Lab notebook: a 76-residue minibinder against D-aminoacyl-tRNA deacylase

The target was D-aminoacyl-tRNA deacylase from Dikarya, possibly a single domain of it. This enzyme family frees tRNAs that have been wrongly loaded with D-amino acids. All structures and binding outcomes below were computed by a prediction model; nothing was measured at the bench.

Target sequence: MRAVIQKVKSASVTVEGKVVSQIGRGLVVLVGICNEDTFDDVDKLANTVLKLRLFESDDGSKMWQKSVTDLPKGQLLSVSQFTLYGNVKKGSKPDFHRAAKGHIALELYQQFLEKLKNGMKHVEEPENSVQDGVFGAMMDVALINDGPVTINYDTKNPKDRQIEDIQN

Starting binder sequence: GDFTGYTYRAKRKGRVYSLVLEDEDGNTLSLEARKEKDGYTLISLYIELYDADFTVEYIQEMMETAMKAIEEKMNQ

Backbone model:
Amino acid sequence: MRAVIQKVKSASVTVEGKVVSQIGRGLVVLVGICNEDTFDDVDKLANTVLKLRLFESDDGSKMWQKSVTDLPKGQLLSVSQFTLYGNVKKGSKPDFHRAAKGHIALELYQQFLEKLKNGMKHVEEPENSVQDGVFGAMMDVALINDGPVTINYDTKNPKDRQIEDIQN
Amino acid sequence: GDFTGYTYRAKRKGRVYSLVLEDEDGNTLSLEARKEKDGYTLISLYIELYDADFTVEYIQEMMETAMKAIEEKMNQ
């Protein structure tokens, strides 16, 4: 399971010319789900998103003090992104054969969202604390980076992945 | 300081300091900061993680190690 985690001042998702989601201060999480993913991968990614201390102390004097769950009005915007499993190592044209499809990907993604919501249930506006786009839709993602701070995360060992690719 | 289990490279262009920290498994952290009169301004932080066995505490350690390393370079 792969993610791009970005610290933001604000972000929004637009689908077919309509804003469907909008957050203030928090994190944007682009999420890719692969064929080999399980609920263990969901747990790993959700735990990382919720616990990483990417925000400064209340007086701004110390960095890396607060997670998104420690912000009173902290928000998460999750966006499903199958292109995180793009493979271009053999050419210029991306190959997405490892991306999970259909109901399996949606089920894992919904579990991921539920874990984020549970981790954010104590913030001031919990019903707005975790927002998403439209799964599988073409989405315009707008954001204002805070930093930028960007974390690329893969729940799977790259060595195991390369061995599998060679054998298959 | 000395940073066991990591390799790192630092560069300077004027007041901008860049550092890349790498562990044995190829996990990397890239940091850029501008030296200010009374500290520094973080320009960017980029972290790439591949090992499924690491913890949130390990990621925090990488971030803190990189900050200490760049602060030492700024104070030379």
């Amino acid at each position: 399971m792969r993610a791009v985690i970005q610290k933001v001042k604000s972000a929004s998702v637009t689908v077919e010319g309509k804003v469907v989601s909008q957050i203030g201060r928090g994190l944007v999480v682009l999420v890719g789900i692969c064929n080999e993913d399980t609920f263990d991968d969901v747990d790993k990614l959700a735990n990382t998103v919720l616990k990483l201390r990417l925000f400064e102390s209340d007086d701004g004097s110390k960095m890396w003090q607060k997670s998104v769950t420690d912000l009173p009005k902290g928000q998460l915007l999750s966006v499903s992104q199958f292109t995180l499993y793009g493979n271009v190592k053999k050419g210029s044209k991306p190959d997405f054969h490892r991306a999970a499809k259909g109901h399996i990907a949606l089920e894992l993604y919904q579990q991921f969202l539920e874990k984020l919501k549970n981790g954010m249930k104590h913030v001031e506006e919990p019903e707005n604390s975790v927002q998403d786009g439209v799964f599988g839709a073409m989405m315009d993602v707008a954001l204002i980076n805070d930093g930028p701070v960007t974390i690329n995360y893969d729940t799977k060992n790259p060595k195991d992945r390369q061995i599998e690719d060679i054998q298959n | 300081g000395d940073f066991t289990g990591y390799t790192y490279r630092a560069k300077r262009k004027g007041r901008v300091y860049s550092l890349v920290l790498e562990d044995e498994d190829g996990n990397t952290l890239s940091l850029e900061a501008r030296k200010e009169k009374d500290g520094y301004t973080l320009i960017s932080l980029y972290i790439e993680l591949y090992d499924a066995d690491f913890t949130v505490e390990y990621i925090q350690e990488m971030m803190e190690t990189a900050m200490k390393a760049i602060e030492e370079k700024m104070n030379q």

The starting design lay mainly along one target strand, Val149 to Asp154. The binder's fourth strand ran beside it, with backbone hydrogen bonds from Leu45, Ile47 and Leu49 to target residues Pro148, Thr150, Asn152 and Asp154. At one end, binder Leu42 and Leu45 met the target's Trp64, and Leu42 also met Met63. At the other, Tyr50, Ala52 and Phe54 reached the loop and helix around Tyr153, Thr155, Lys156 and Pro158. The binder's first helix covered target residues Lys51 to Leu54, mostly through Val56, Ile59, Gln60 and Met63. Each mutant below was built on the current lead, the best design up to that point.

1. The edit was Leu45→Tyr, in the middle of the binder's fourth strand. Leu45 had packed against the target's Trp64 and Val149 while its backbone paired with Pro148 and Thr150. Predicted binding by the Leu45→Tyr variant trailed that of the current lead, which stayed unchanged. The model settled on no reliable arrangement, so there were no new contacts to read. Tyrosine is larger and more polar than leucine, and may simply have been too big for this spot.

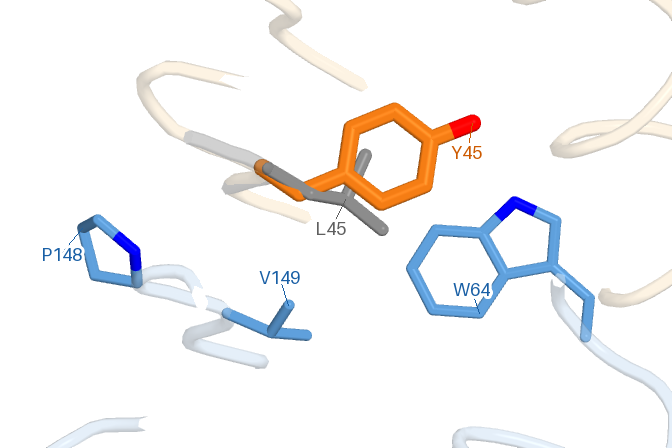
Close-up of Leu45→Tyr, with the old side chain in gray, the new one in orange and target residues Trp64, Pro148 and Val149 in blue. The close-ups each come from a single predicted structure, whose polar contacts are dashed; the text follows the consensus of the predictions, so the two can differ.

2. The edit was Ile47→Trp, two residues further along the same strand. Ile47 had packed on the target's Ile151, and its backbone had bonded with Thr150 and Asn152. Entry Ile47→Trp — predicted effect: unfavorable for binding. The lead was kept. Again no dependable pose emerged, so the contacts could not explain the result; the much greater bulk of tryptophan is a possible cause.

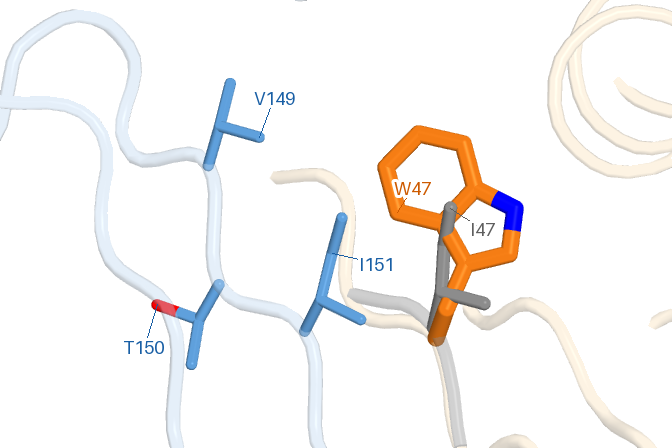
Close-up of Ile47→Trp beside target residues Val149, Thr150 and Ile151.

3. This mutant carried Leu42→Glu/Leu45→Ser. Leu42 had rested on the target's Met63 and Trp64, and Leu45 on Trp64 and Val149. Following Leu42→Glu/Leu45→Ser, the target was predicted to be bound better than by the current lead, and the pair was carried forward. Glu42 formed a salt bridge with the target's Lys7 and a hydrogen bond to Trp64, and still packed on Met63, Trp64 and Val149. Ser45 kept only its backbone bonds. Opposite charges at Glu42 and Lys7 may have helped, but the two edits were not separated.

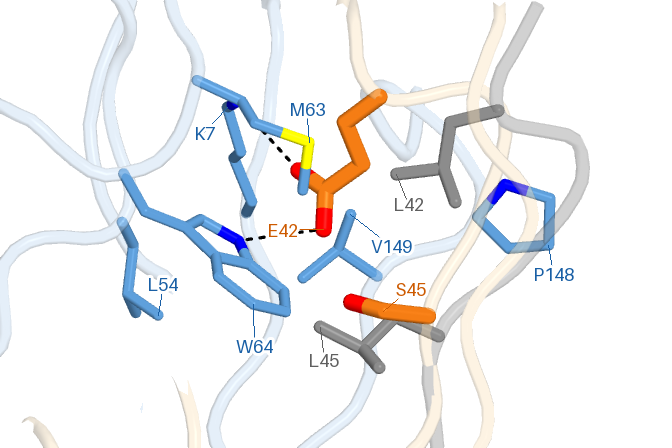
Close-up of Leu42→Glu and Leu45→Ser, with target residues Lys7, Leu54, Met63, Trp64, Pro148 and Val149.

4. The edits were Glu24→His/Leu31→Glu. Glu24, in a loop, had no lasting contact with the target; Leu31, on the third strand, packed on Met63 and Trp64. Computed Glu24→His/Leu31→Glu vs. the current lead; outcome strongly negative for binding. The lead stood. With no trustworthy pose, neither new residue's contacts could be described. Replacing a greasy leucine with a charge beside Met63 and Trp64 is a likely part of the problem, though the histidine was never tested alone.

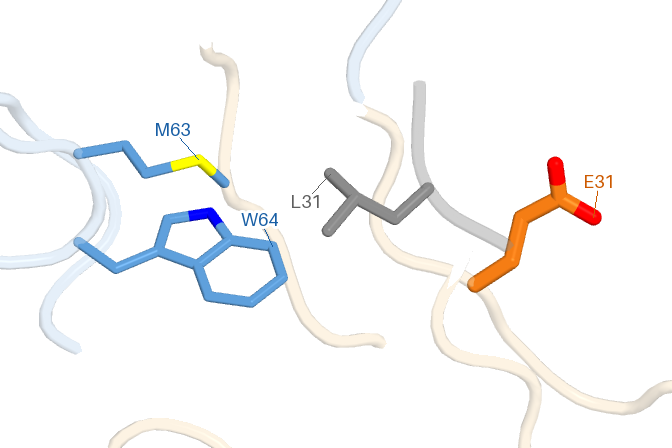
Close-up of Leu31→Glu, the variant laid onto the earlier design's pose, with target residues Met63 and Trp64.

5. The edit was Phe54→Asp, in the loop just before the binder's first helix. Phe54 had packed on the target's Tyr153. The way I see it, Phe54→Asp is a predicted gain for binding, and it became part of the lead. Asp54 itself made no steady contact. Elsewhere, binder Asp25 formed a salt bridge with target Lys159, Tyr50 packed on Asp154, and Asp51 packed on Lys44. A negative charge may suit this lysine-rich side of the target better than an aromatic ring does.

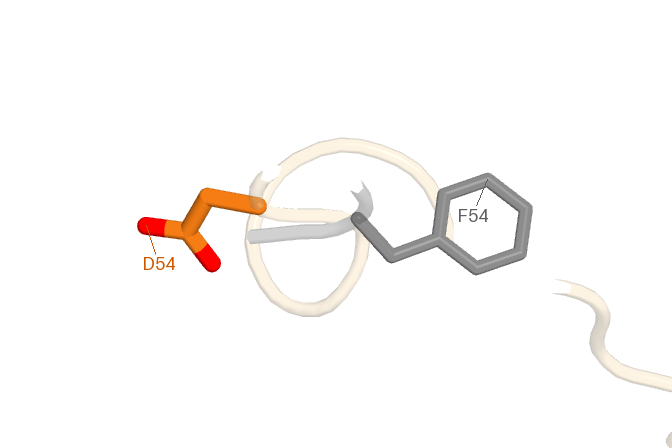
Close-up of Phe54→Asp, the old binder laid onto the new pose, with no target residue near enough to be drawn.

6. Three edits came together: Ala52→Lys/Val56→Ala/Gln60→Asn. In the current lead Ala52 had no steady contact, Val56 packed on the target's Thr48 and Lys51, and Gln60 bonded to the backbone of Lys51 and packed on Arg53. Following Ala52→Lys/Val56→Ala/Gln60→Asn, this binder was predicted to bind the target more strongly, and all three were kept. Lys52 still touched nothing steadily, and Ala56 packed on Lys51 alone. Asn60's side chain bonded to the backbone of both Lys51 and Arg53. Binder Glu64 gained a salt bridge with Arg53, while the one between Asp25 and Lys159 disappeared. The shorter polar Asn60 fits this exposed backbone well, but the credit remains shared.

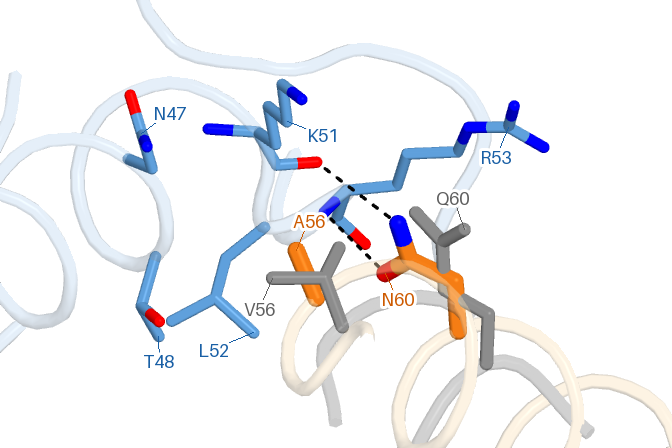
Close-up of Val56→Ala and Gln60→Asn, with target residues Asn47, Thr48, Lys51, Leu52 and Arg53.

7. The edit was Tyr46→Ser, on the fourth strand. Tyr46 had packed on the target's Thr150 and Asn152 and hydrogen-bonded to Asn152. Predicted binding by the Tyr46→Ser variant trailed that of the current lead by a wide margin, so tyrosine stayed. Ser46 made only a fleeting contact with Thr150. Glu42 also lost its salt bridge with Lys7, its bond to Trp64 and its packing on Val149, though Ser45 now packed on Trp64. Serine is probably too small to replace the tyrosine's contacts in this design.

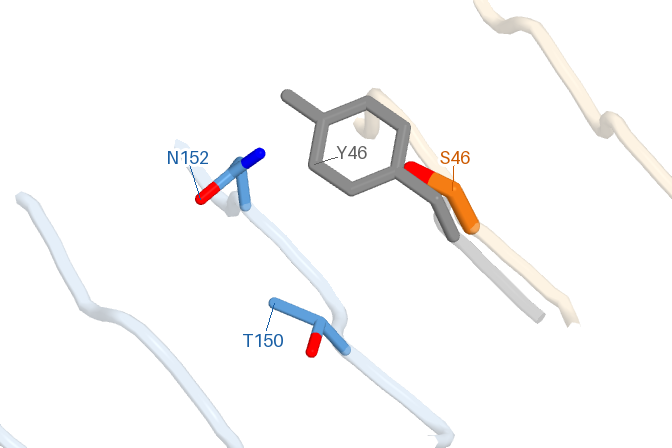
Close-up of Tyr46→Ser beside target residues Thr150 and Asn152.

8. The edit was Ile43→Leu. Ile43, near the start of the fourth strand, had only brushed the target's Gly147 and Pro148. Entry Ile43→Leu — predicted effect: neutral for binding. The lead was left as it was. Leu43 grazed the same two residues; Ser45 gained packing on Trp64, and Glu42 lost its contact with Val149. Two greasy side chains of equal size at the interface's margin would be expected to behave alike.

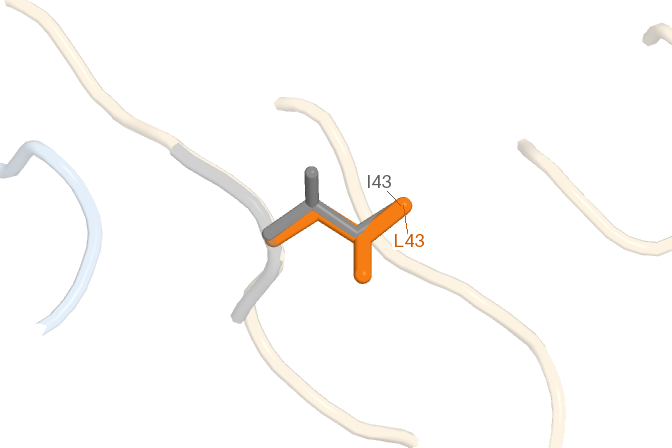
Close-up of Ile43→Leu, with no target residue near enough to be drawn.

9. The edits were Glu48→Asp/Leu49→Ile. Glu48 had scarcely met the target's Asn152, while Leu49 packed on Ile151 and Tyr153 and its backbone bonded with Asn152 and Asp154. Following Glu48→Asp/Leu49→Ile, the target was predicted to be bound better than by the current lead, and both were carried forward. Asp48 still only grazed Asn152; Ile49 kept the backbone bonds and its hold on Tyr153. Salt bridges appeared from Asp25 to Lys159 and from Asp54 to Lys51, and Asp51 bonded to Tyr153, while the bridge from Glu42 to Lys7 was lost. The added charge pairs may account for the gain, but neither edit can claim it alone.

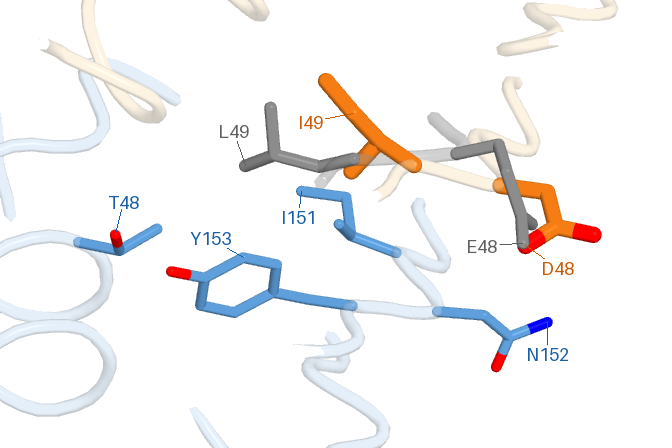
Close-up of Glu48→Asp and Leu49→Ile, with target residues Thr48, Ile151, Asn152 and Tyr153.

10. Tyr46→Ser was tried again, now on the newer lead. Tyr46 still packed on Thr150 and Asn152 and hydrogen-bonded to Asn152. Computed Tyr46→Ser vs. the current lead; outcome flat for binding. Tyrosine was retained. Ser46 only skimmed Thr150 and Asn152, but neighboring Asp48 picked up a hydrogen bond to Asn152. That replacement polar contact may have offset the loss, which would make the cost of this edit depend on its surroundings.

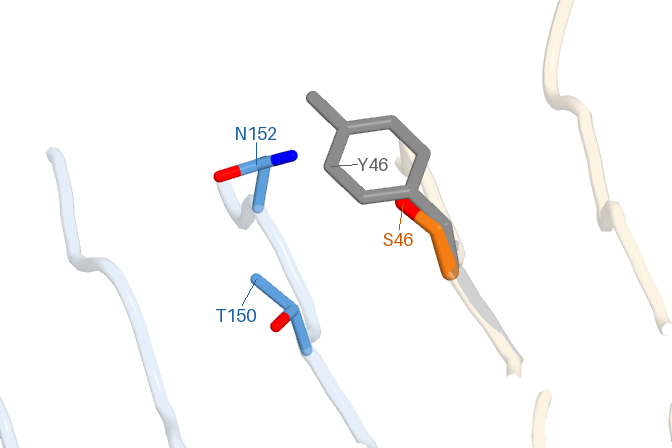
Close-up of Tyr46→Ser on the newer lead, with target residues Thr150 and Asn152.

11. The edit was Ser45→Leu, which put back the starting residue. Ser45 had touched the target only through backbone bonds with Pro148 and Thr150. The way I see it, Ser45→Leu is a predicted gain for binding, and it joined the lead. Leu45 kept those bonds and added packing on Val149. Some contacts vanished elsewhere: Tyr40 with Met63, Ile59 with Ile151, and Met63 of the binder with Leu54. A greasy side chain probably suits Val149 better than a small polar one.

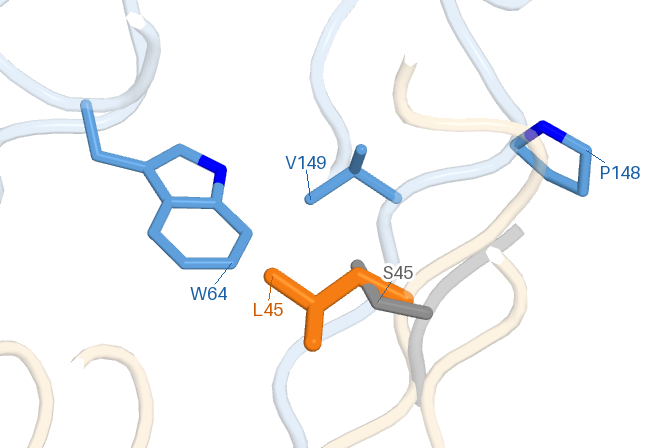
Close-up of Ser45→Leu, with target residues Trp64, Pro148 and Val149.

12. The edits were Tyr50→Asn/Asp51→Val. Tyr50 had packed on the target's Asp154, Asn157 and Pro158. Asp51 held a salt bridge with Lys44, a hydrogen bond to Tyr153, backbone bonds to Asp154 and Asn157, and packing on Lys44, Tyr153 and Thr155. Following Tyr50→Asn/Asp51→Val, this binder was predicted to bind the target much more weakly, and the lead was kept. Asn50 lost Pro158, and Val51 held no steady contact. The bridge from Asp25 to Lys159 also went. Uncharged valine cannot pair with Lys44, a likely contributor, though the edits were not separated.

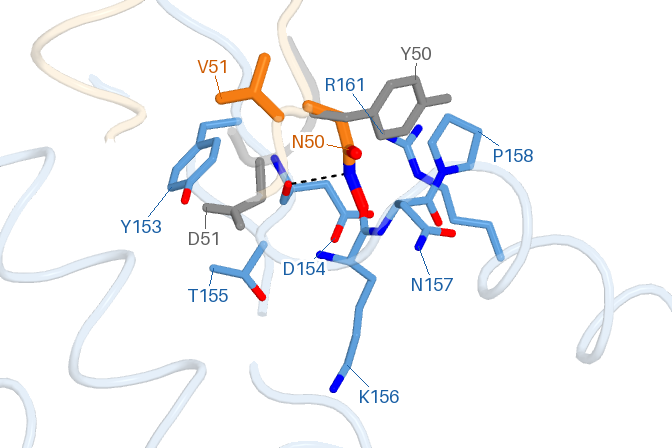
Close-up of Tyr50→Asn and Asp51→Val, with target residues Tyr153, Asp154, Thr155, Lys156, Asn157, Pro158 and Arg161.

13. The edits were Asp25→Trp/Ser44→Ile/Leu45→Gln. Asp25 had bridged to the target's Lys159, Ser44 had packed on Pro148, and Leu45 had packed on Val149 alongside its backbone bonds. Predicted binding by this triple variant fell far behind that of the current lead, which remained in place. Trp25 just brushed Pro158 and Ile44 just brushed Pro148. Gln45 kept its backbone bonds and packed on Trp64 and Val149. Losing the charge at position 25 may have contributed, although an earlier lead managed without that bridge; the blame cannot be divided.

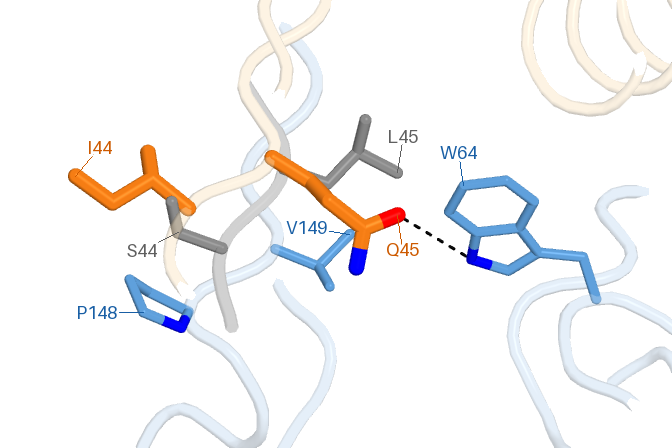
Close-up of Ser44→Ile and Leu45→Gln, with target residues Trp64, Pro148 and Val149.

14. The edits were Leu45→Phe/Tyr46→Met/Thr55→Gln. Leu45 and Tyr46 held the contacts already described, and Thr55, at the start of the helix, packed on the target's Thr48 and Tyr153. Entry Leu45→Phe/Tyr46→Met/Thr55→Gln — predicted effect: highly unfavorable for binding. The lead was unchanged. The whole binder moved: Phe45 packed on Trp64 and Ile151, and its backbone now bonded with Thr150 and Asn152 instead of Pro148 and Thr150. Met46 scarcely met Asn152, and Gln55 hydrogen-bonded to Tyr153. The larger Phe45 may have forced the move, but three edits came at once.

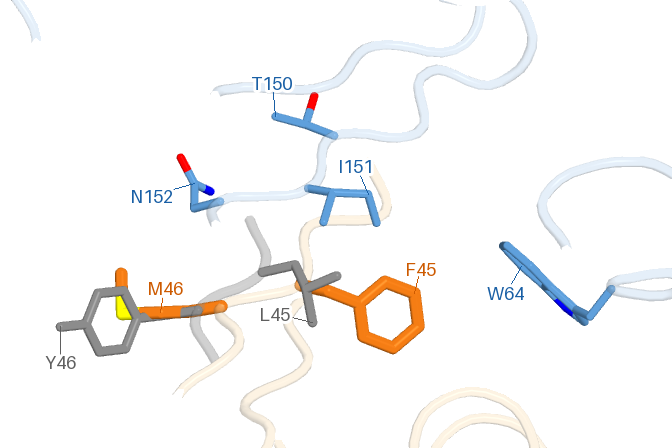
Close-up of Leu45→Phe and Tyr46→Met, the old binder laid onto the new pose, with target residues Trp64, Thr150, Ile151 and Asn152.

15. The edits were Val20→Thr/Ile43→Leu. Val20, on the second strand, had no steady contact with the target, and Ile43 only grazed Gly147 and Pro148. Following Val20→Thr/Ile43→Leu, the target was predicted to be bound about as well as by the current lead, which was retained. Both new residues behaved like the old ones, and Asp51 lost its packing on Tyr153. Little change is expected where side chains hardly meet the target.

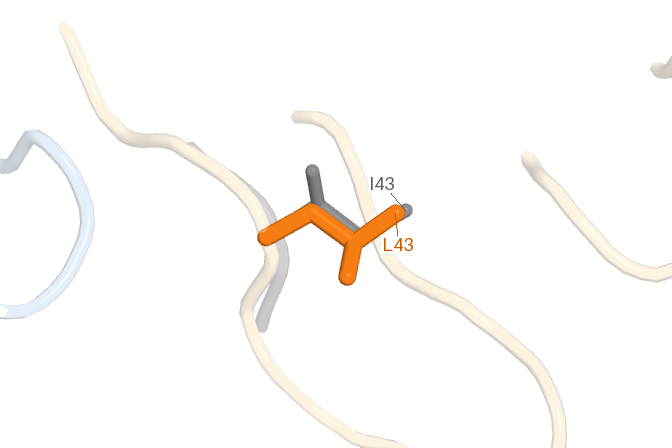
Close-up of Ile43→Leu from this double mutant, with no target residue near enough to be drawn.

16. The edits were Glu42→Leu/Met63→Ile. Glu42 had bridged to the target's Lys7, bonded to Trp64 and packed on it; the binder's Met63 had also packed on Trp64. Computed Glu42→Leu/Met63→Ile vs. the current lead; outcome flat for binding. The lead was not replaced. Leu42 packed on the target's Met63 and Trp64, and Ile63 still packed on Trp64. At position 42, greasy packing may roughly make up for a lost charge pair.

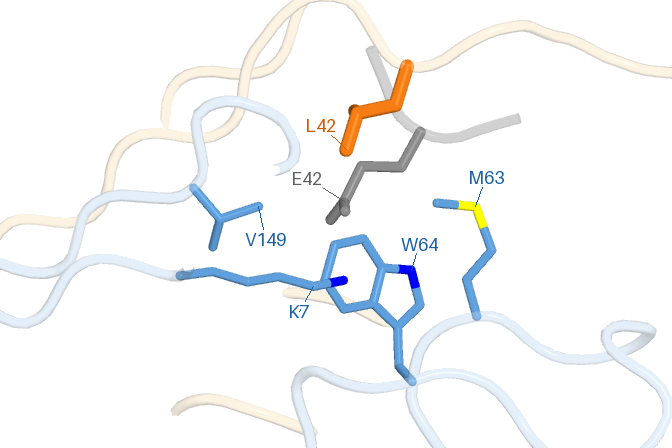
Close-up of Glu42→Leu, with target residues Lys7, Met63, Trp64 and Val149.

The overall best was the lead set by mutant 11, predicted to bind far better than the starting design. It differed from the start by Leu42→Glu, Glu48→Asp, Leu49→Ile, Ala52→Lys, Phe54→Asp, Val56→Ala and Gln60→Asn, with leucine back at position 45.

Final binder sequence: GDFTGYTYRAKRKGRVYSLVLEDEDGNTLSLEARKEKDGYTEISLYIDIYDKDDTAEYINEMMETAMKAIEEKMNQ

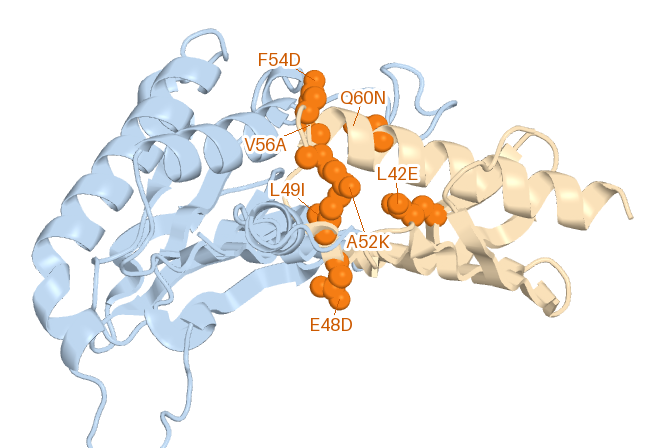
The whole final complex, with the target in pale blue, the binder in pale orange and the side chains that differ from the start as orange spheres.

What this target wants from a binder, as far as the predictions go, is a strand laid along Val149 to Asp154 and acidic residues around it. On that strand, they favor leucine at 45 and isoleucine at 47, with tyrosine or tryptophan there costing binding. Isoleucine at 49 worked as part of a winning pair. Tyrosine at 46 is the safer choice, since serine was costly in one background and harmless in another. Position 42 appears to accept either glutamate, facing Lys7, or leucine, facing Met63 and Trp64.

Around the strand, the predictions favor aspartate at 54 over phenylalanine, and keeping Asp51 near Lys44 and Asp25 near Lys159. Asparagine at 60 suits the backbone near Arg53. Tyr50 and Leu31 also look worth keeping, though they were changed only alongside other residues. The predictions advise against oversized side chains in the middle of the strand, a charge at 31 and the loss of acids facing lysines. Position 43 mattered little when isoleucine became leucine.